The binder covers a surface of GG18850, a protein from Acalyptratae, that is made mostly of loops. Aromatic and aliphatic side chains lie among charged ones, and exposed backbone offers hydrogen bonds. The binder is a 94-residue minibinder that presents a face of β-strands.

Target: MQTDVRLTNFGIMSGTQKEGCSFVYNSSERISGLFHSPNFPGYYLENVVCNYYFYGASDERVVLHFTYFDVEGIGTCDHQTASDYIEFSNFMSTDRKFSRYCGKLPDFEMRSDGRFFRVTLHSNDRFVAIGFRALYTFETIPMNNSIADLRDTASMQSFVSTASVSKIVNLGSLMICILCTYKPYQYYV

Starting binder: QIVWADSVRLPGGLRAIRFAAPLPDDPDAQVKVEAVLNADTGESISLRAQFKDADGNMSPATATLRLLKSDGGARYRVEVTPKDRPPVVVEIEV

Backbone model:
């Protein structure tokens, strides 16, 4: 008879499990929630490829806030260092642009470029760790029309006090994933 | 006896040695060890162990490592203790 927290949490992921360990999150079903590695807070499984697919509306992006991250790996977080890893990508295909993370990391945030994001846990047959726990949120991307409207009136001077904010919006840089470049490769020894 | 073993050079004059070994009375279960060593002195910088039970479930284990004297190479005695089980002793050469 199994009553530990690991077993209780194992089945809370949405969607049907397909081809091993795959899960789908649609903003039309839930705008936010939790996801985690298998067996969390126990050790994840060896020799798994677990995919977490996030689908937002066309005006949304995916924001992931990792509240726990300990994935077994070092160095380049790939097979060259015999590492497990978490792979983030704006693409479904694994041969397109991605970033990989492993080791024990402090809390961090990841943002997608658009409405789709993929998270892949890849583990080998060497060592495992506790894995990860994260919050996901689909957030609406602001439109530039709102900024243009704010510039049209005598209240521009009060918006100049918030113009630091509008200068940030000025270049469309609010749509780039700053956090995607914040966490370069790290390792645990 | 050893299921697998490897060694990886790390930055800073360090070396990781890693291996898995079966339990003496349960060949479907394994202990796994990683030792990070000073490559010059052979001294252990860090040591960790894990246990894989016969069903494939992974859990932590404790380990100790002792450098033994030998000519021409470093030999270690590693003792790994899974939770609620007797220790497993493995000797390795690097």
């Amino acid at each position: 008879m199994q009553t530990d927290v690991r077993l209780t949490n194992f089945g809370i992921m949405s969607g049907t499990q397909k081809e091993g360990c795959s899960f789908v999150y649609n903003s039309s079903e839930r705008i936010s929630g939790l996801f985690h590695s298998p067996n969390f807070p126990g050790y994840y499984l060896e020799n798994v490829v677990c995919n977490y697919y996030f689908y937002g509306a066309s005006d949304e992006r995916v924001v992931l806030h990792f509240t726990y991250f300990d994935v077994e790996g070092i160095g380049t977080c790939d097979h060259q260092t015999a590492s497990d890893y978490i792979e983030f990508s704006n693409f479904m295909s694994t041969d397109r642009k991605f970033s990989r993370y492993c080791g024990k990391l402090p809390d961090f945030e990841m943002r997608s470029d658009g409405r789709f994001f993929r998270v892949t846990l890849h583990s080998n047959d060497r060592f495992v760790a506790i894995g990860f726990r994260a919050l996901y949120t689909f957030e609406t991307i602001p439109m530039n029309n709102s900024i243009a409207d704010l510039r049209d009136t005598a209240s521009m001077q009060s918006f100049v006090s918030t113009a630091s904010v509008s200068k940030i919006v000025n270049l469309g840089s609010l749509m780039i994933c700053i956090l995607c470049t914040y966490k370069p490769y790290q390792y645990y020894v | 006896q050893i299921v697998w073993a490897d060694s990886v050079r790390l930055p800073g004059g360090l070396r990781a040695i890693r291996f898995a070994a079966p339990l003496p009375d349960d060949p479907d279960a394994q202990v796994k060890v990683e030792a990070v060593l000073n490559a010059d002195t052979g001294e252990s910088i860090s040591l960790r162990a894990q246990f894989k039970d016969a069903d494939g479930n992974m859990s932590p284990a404790t380990a100790t490592l002792r450098l033994l004297k030998s000519d021409g190479g470093a030999r270690y005695r590693v003792e790994v203790t899974p939770k609620d089980r007797p220790p497993v002793v493995v000797e390795i050469e690097v």

At the outset, the target's F127 is surrounded by binder side chains, its Y43 and V128 meet binder strands 4 and 5, and its E46, E72 and R126 form salt bridges. Every structure and every effect of a mutation described here is computed, not measured. Each variant mutates the incumbent, the best binder so far, and is compared with it.

## Variant 1: position 10

The mutation is L10->Y, in strand 1, where leucine only grazes the target's V189. Following this change, the binder is predicted to bind more strongly.

The tyrosine packs against the target's I74, probably because its ring reaches a hydrophobic surface that leucine misses. This variant becomes the incumbent.

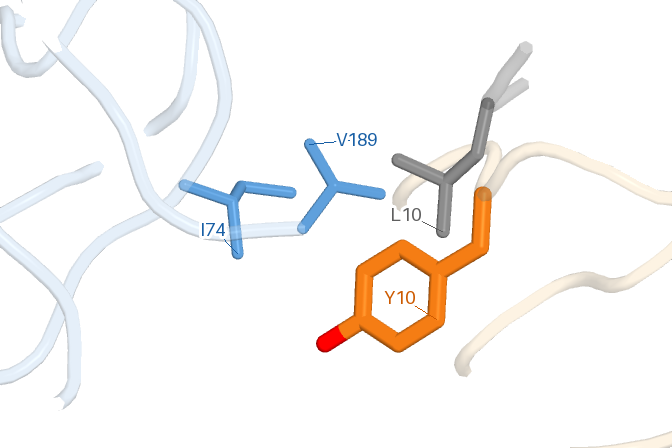
L10->Y near the target's I74 and V189, with the old side chain gray, the new one orange and target residues blue. These views use one predicted model apiece and draw its polar contacts as dashes; the text follows the consensus of the predictions, so the two can differ.

## Variant 2: positions 50 and 55

Q50->E accompanies D55->F. In strand 4, Q50 touches the target's Y43, F127 and V128 and hydrogen-bonds to the V128 backbone; D55, in a loop, brushes target R6. When both mutations are applied, binding should weaken.

The pose shifts, with E50 keeping glutamine's contacts and F55 finding no stable partner. Placing a charge among nonpolar groups may be costly, but neither mutation is tested alone.

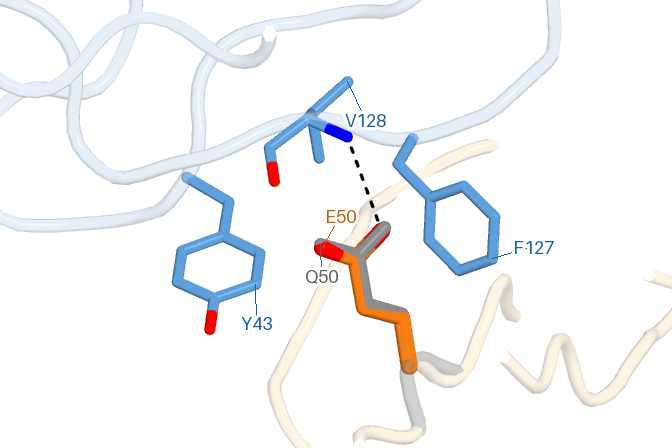
Q50->E beside the target's Y43, F127 and V128.

## Variant 3: positions 52 and 58

Here K52->R joins M58->R. K52, in strand 4, packs and forms a salt bridge with target E46, while M58, in strand 5, rests on target Y43 and V128. For this binder, the pair is predicted to hinder binding severely.

Both arginines pair with E46, but the binder moves and its W4 and R18 leave target F127. An extra salt bridge may be poor compensation for putting charge on a hydrophobic patch.

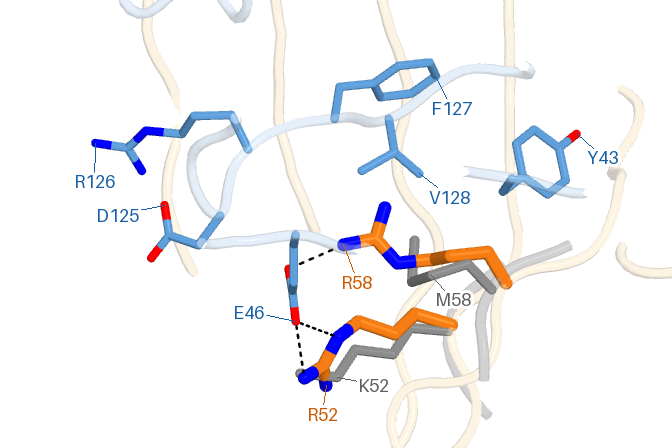
M58->R and K52->R with the target's Y43, E46, F127 and V128.

## Variant 4: positions 10, 32 and 33

The mutations are Y10->A, K32->A and V33->W. Y10 lies on target I74. In strand 3, K32 pairs with target E46, hydrogen-bonds to the backbone of D125 and R126, and touches F127, which V33 only skims. On this prediction, the three would make binding much weaker.

In a shifted pose, A10 still meets I74 and W33 adds no real contact. A32 keeps only F127, so losing lysine's polar network is a plausible cause.

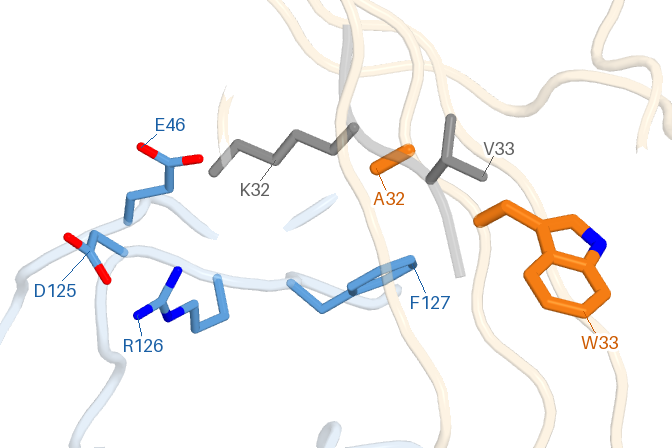
K32->A and V33->W near the target's E46, D125, R126 and F127.

## Variant 5: positions 11, 34 and 50

P11->K, E34->T and Q50->K come together. P11, in a loop, has no lasting contact; E34, in strand 3, touches target F127; Q50 sits on the target's Y43, F127 and V128. Against the target, this form is predicted to perform far worse than the incumbent.

No reliable pose emerges, so there are no contacts to explain the result.

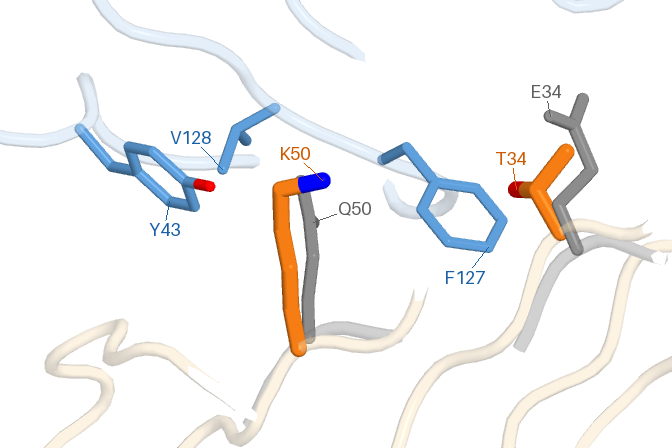
Q50->K and E34->T, laid onto the incumbent's pose by the target's Y43, F127 and V128.

## Variant 6: positions 18, 34 and 50

This variant combines R18->S, E34->M and Q50->M. All three original residues touch target F127, and R18, in strand 2, also lies near the like-charged target R126. Following these mutations, the binder is expected to bind far more weakly.

The pose changes, and all three replacements still meet F127. M50 lacks the hydrogen bond to target V128, but the contacts do not single out a cause.

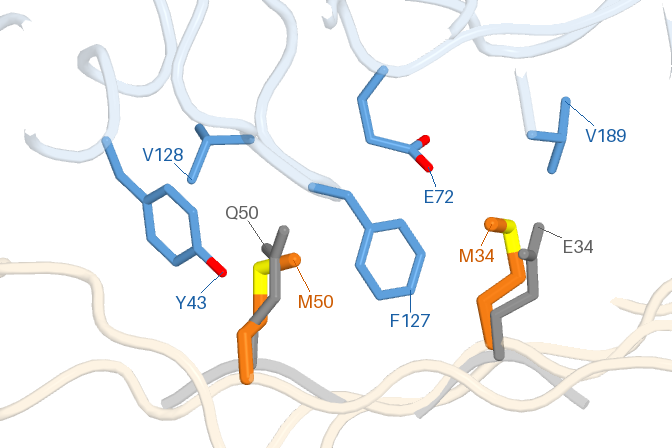
Q50->M and E34->M with the target's Y43, E72, F127 and V128.

## Variant 7: positions 33, 34 and 55

V33->I, E34->Q and D55->N are conservative mutations. V33 skims target F127, E34 packs against it, and D55 brushes target R6. When they are applied, modelled contact with the target weakens.

The new residues keep those contacts, but the binder shifts and its R48 loses F127. That indirect loss may be what matters.

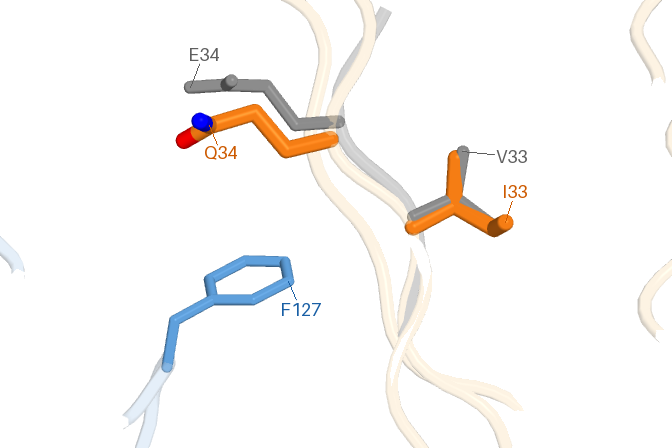
E34->Q and V33->I beside the target's F127.

## Variant 8: positions 10 and 50

Y10->W and Q50->W enlarge the residues lying on target I74 and on the target's Y43, F127 and V128, respectively. For this binder, the two tryptophans are predicted to hinder binding greatly.

W10 adds target G75, and W50 reaches target E72 but no longer packs on V128. The binder's R48 leaves F127 and swaps E72 for target D70. The added bulk may be displacing the binder.

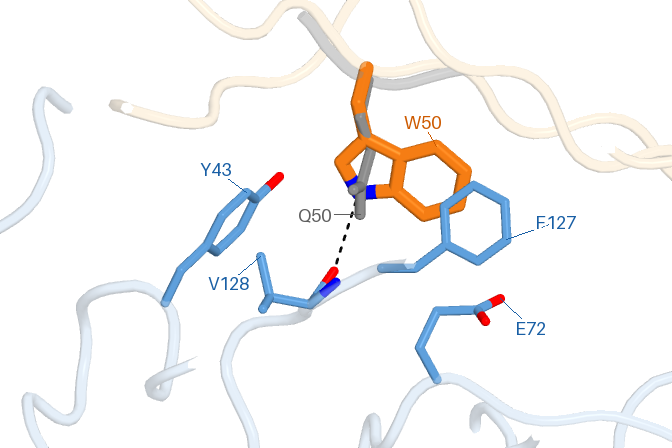
Q50->W among the target's Y43, E72, F127 and V128.

## Variant 9: positions 10, 33 and 50

The mutations are Y10->H, V33->L and Q50->M. Y10 touches target I74, V33 grazes target F127, and Q50 packs nearby while bonding to the target's V128 backbone. On this prediction, they would make binding much weaker.

H10 gains a hydrogen bond to the backbone of target G75, M50 loses glutamine's bond, and L33 remains marginal. The binder's W4 and R18 slip off F127. Both variants containing M50 fare badly, although neither isolates it.

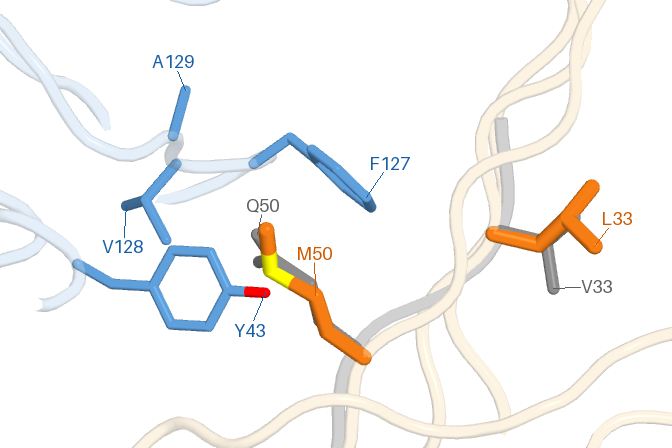
Q50->M and V33->L near the target's Y43, F127 and V128.

## Variant 10: position 59

S59->P changes a strand 5 residue in slight contact with target Y43. The proline form is predicted to perform far worse than the incumbent.

P59 makes no steady contact, binder P60 loses Y43, and binder Q50 loses both Y43 and V128. Proline restricts the backbone and cannot donate a hydrogen bond, so it probably distorts the strand that supports this patch.

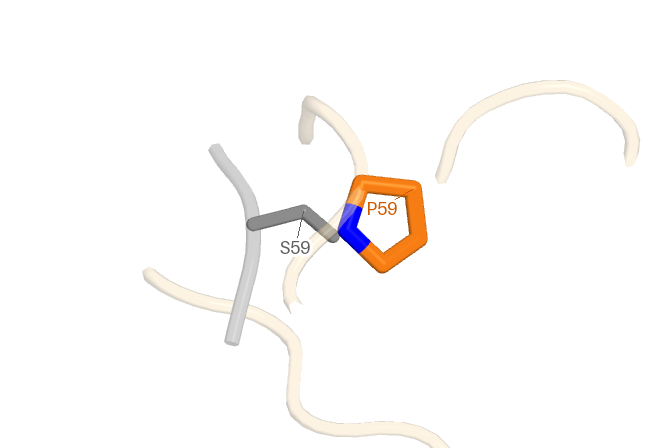
S59->P, with no target residue close enough to be drawn.

## Variant 11: position 18

R18->K keeps the charge of a residue that packs on target F127 near target R126. Following this mutation, predicted binding is weaker.

K18 instead pairs with target E72 and bonds to the backbone of target A82. Both it and binder W4 lose F127 as the pose shifts. Arginine's broad, flat tip may suit this site better than lysine's compact amine.

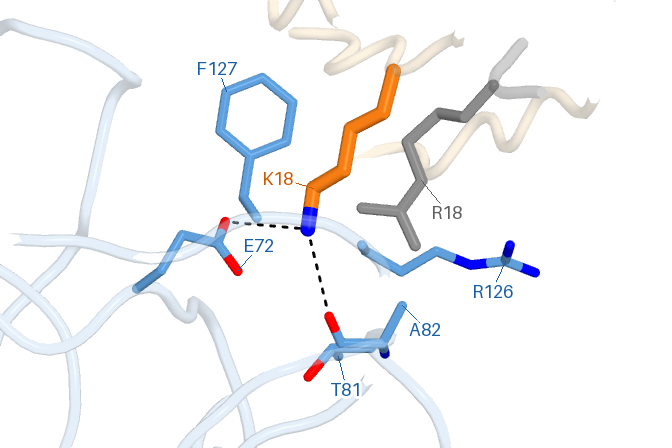
R18->K with the target's E72, T81, A82, R126 and F127.

## Variant 12: positions 18 and 32

R18->K now comes with K32->E. Both original residues touch target F127, and K32 also binds target E46 and the backbone of D125 and R126. When both are applied, binding should weaken sharply.

K18 again pairs with target E72, while E32 loses the backbone bonds and faces E46 with a like charge. The drop exceeds that of R18->K alone, suggesting that position 32 needs its positive hydrogen-bond donor.

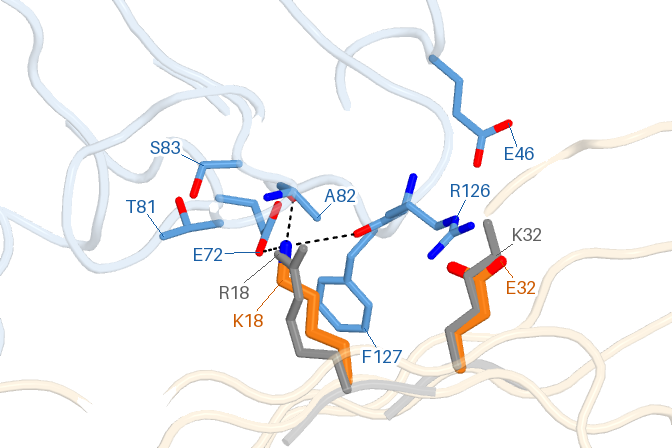
R18->K and K32->E near the target's E46, E72, R126 and F127.

## Variant 13: positions 36, 50 and 58

The mutations are V36->L, Q50->L and M58->F. V36, in strand 3, has no regular partner; Q50 and M58 share the target's Y43 and V128. For this binder, the combination is predicted to help binding.

L50 keeps glutamine's packing without its hydrogen bond, F58 adds contact with target E46, and L36 grazes target L174. In the shifted pose, binder A16 reaches target I74 and binder R18 trades F127 for a salt bridge with E72, while binder D6 loses its bridge to R126. A better nonpolar fit around Y43 is plausible, though the credit cannot be divided. All three mutations carry forward.

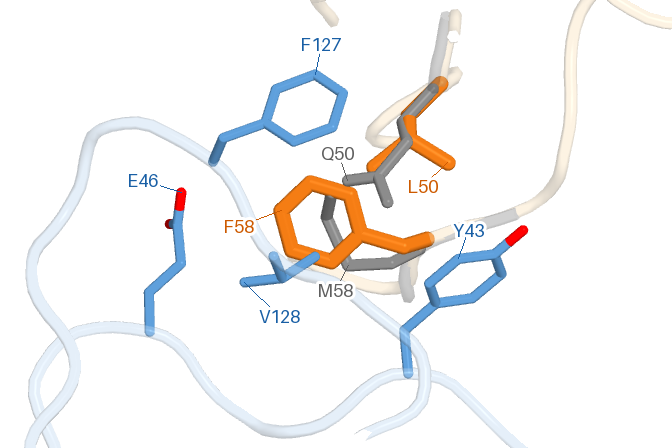
Q50->L and M58->F against the target's Y43, E46, F127 and V128.

## Variant 14: positions 34 and 47

E34->K accompanies L47->Y. E34 touches target F127 and now lies near the like-charged target E72; L47, in strand 4, makes no steady contact. On this prediction, the pair would make binding stronger.

K34 keeps F127, forms a salt bridge with E72 and bonds to the backbone of target G73. Y47 finds no partner, so turning repulsion into attraction is the likelier explanation. Both mutations enter the incumbent.

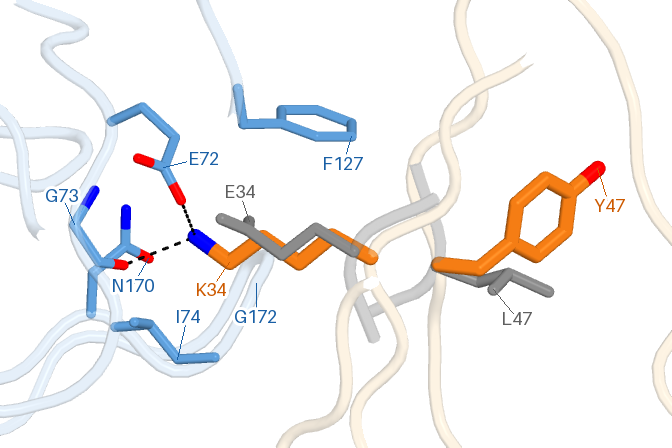
E34->K and L47->Y near the target's E72, G73 and F127.

## Variant 15: positions 18 and 57

R18->L joins N57->H. R18 now pairs with target E72, packs on I74 and R126, and bonds to the backbone of T81 and A82; N57, in strand 5, has no stable contact. This form is predicted to perform worse than the incumbent.

L18 barely reaches R126, and H57 only brushes target N39 and L45. Binder V8 and A16 also lose I74, suggesting that arginine helps hold this side of the interface in place.

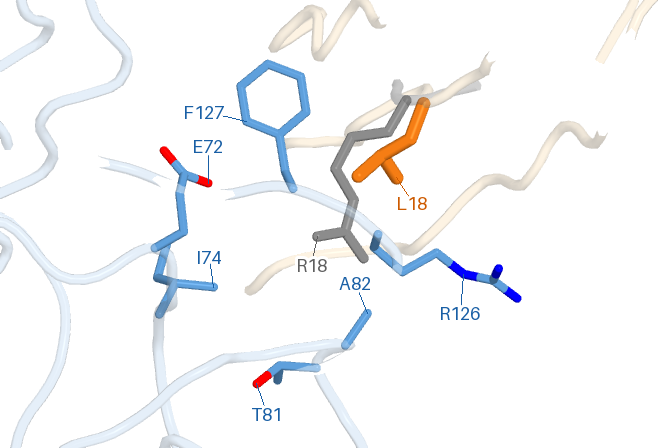
R18->L with the target's E72, I74, T81, A82 and R126.

## What the target asks of a binder

The best design is variant 14, carrying L10->Y, E34->K, V36->L, L47->Y, Q50->L and M58->F. Its modelled interface is confident, and its predicted binding is far better than that of the start.

Final binder: QIVWADSVRYPGGLRAIRFAAPLPDDPDAQVKVKALLNADTGESISYRALFKDADGNFSPATATLRLLKSDGGARYRVEVTPKDRPPVVVEIEV

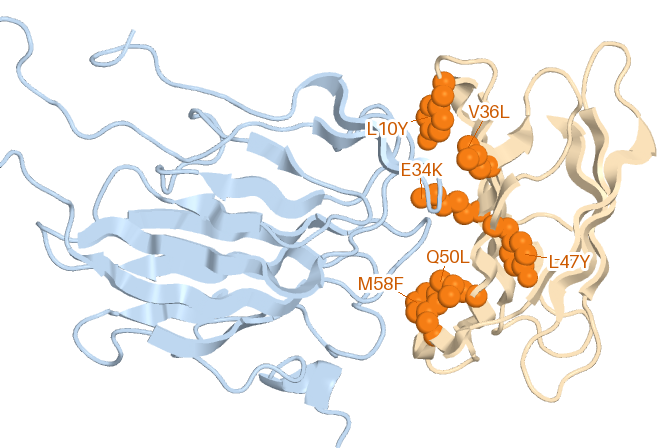
The final complex, with the target pale blue, the binder pale orange and side chains that differ from the start as orange spheres.

The predictions favor nonpolar cover for two target patches. Binder L50, F58 and P60 gather on Y43, with L50 also reaching F127 and V128. Binder V8, Y10 and A16 cover I74, and Y10 extends to L171 and the N170 backbone.

They also favor long, positive side chains opposite the target's acids: binder K32 and K52 at E46, R18 and K34 at E72, and R48 at D70. R18, K32 and K34 also bond to exposed target backbone, while K32, K34 and R48 pack around F127.

The clearest things to avoid are proline at binder position 59, replacing R18 even with lysine, and an acid at 32. Charge at 50 or 58, and methionine or tryptophan at 50, also look unfavorable, though that evidence comes only from combined mutations.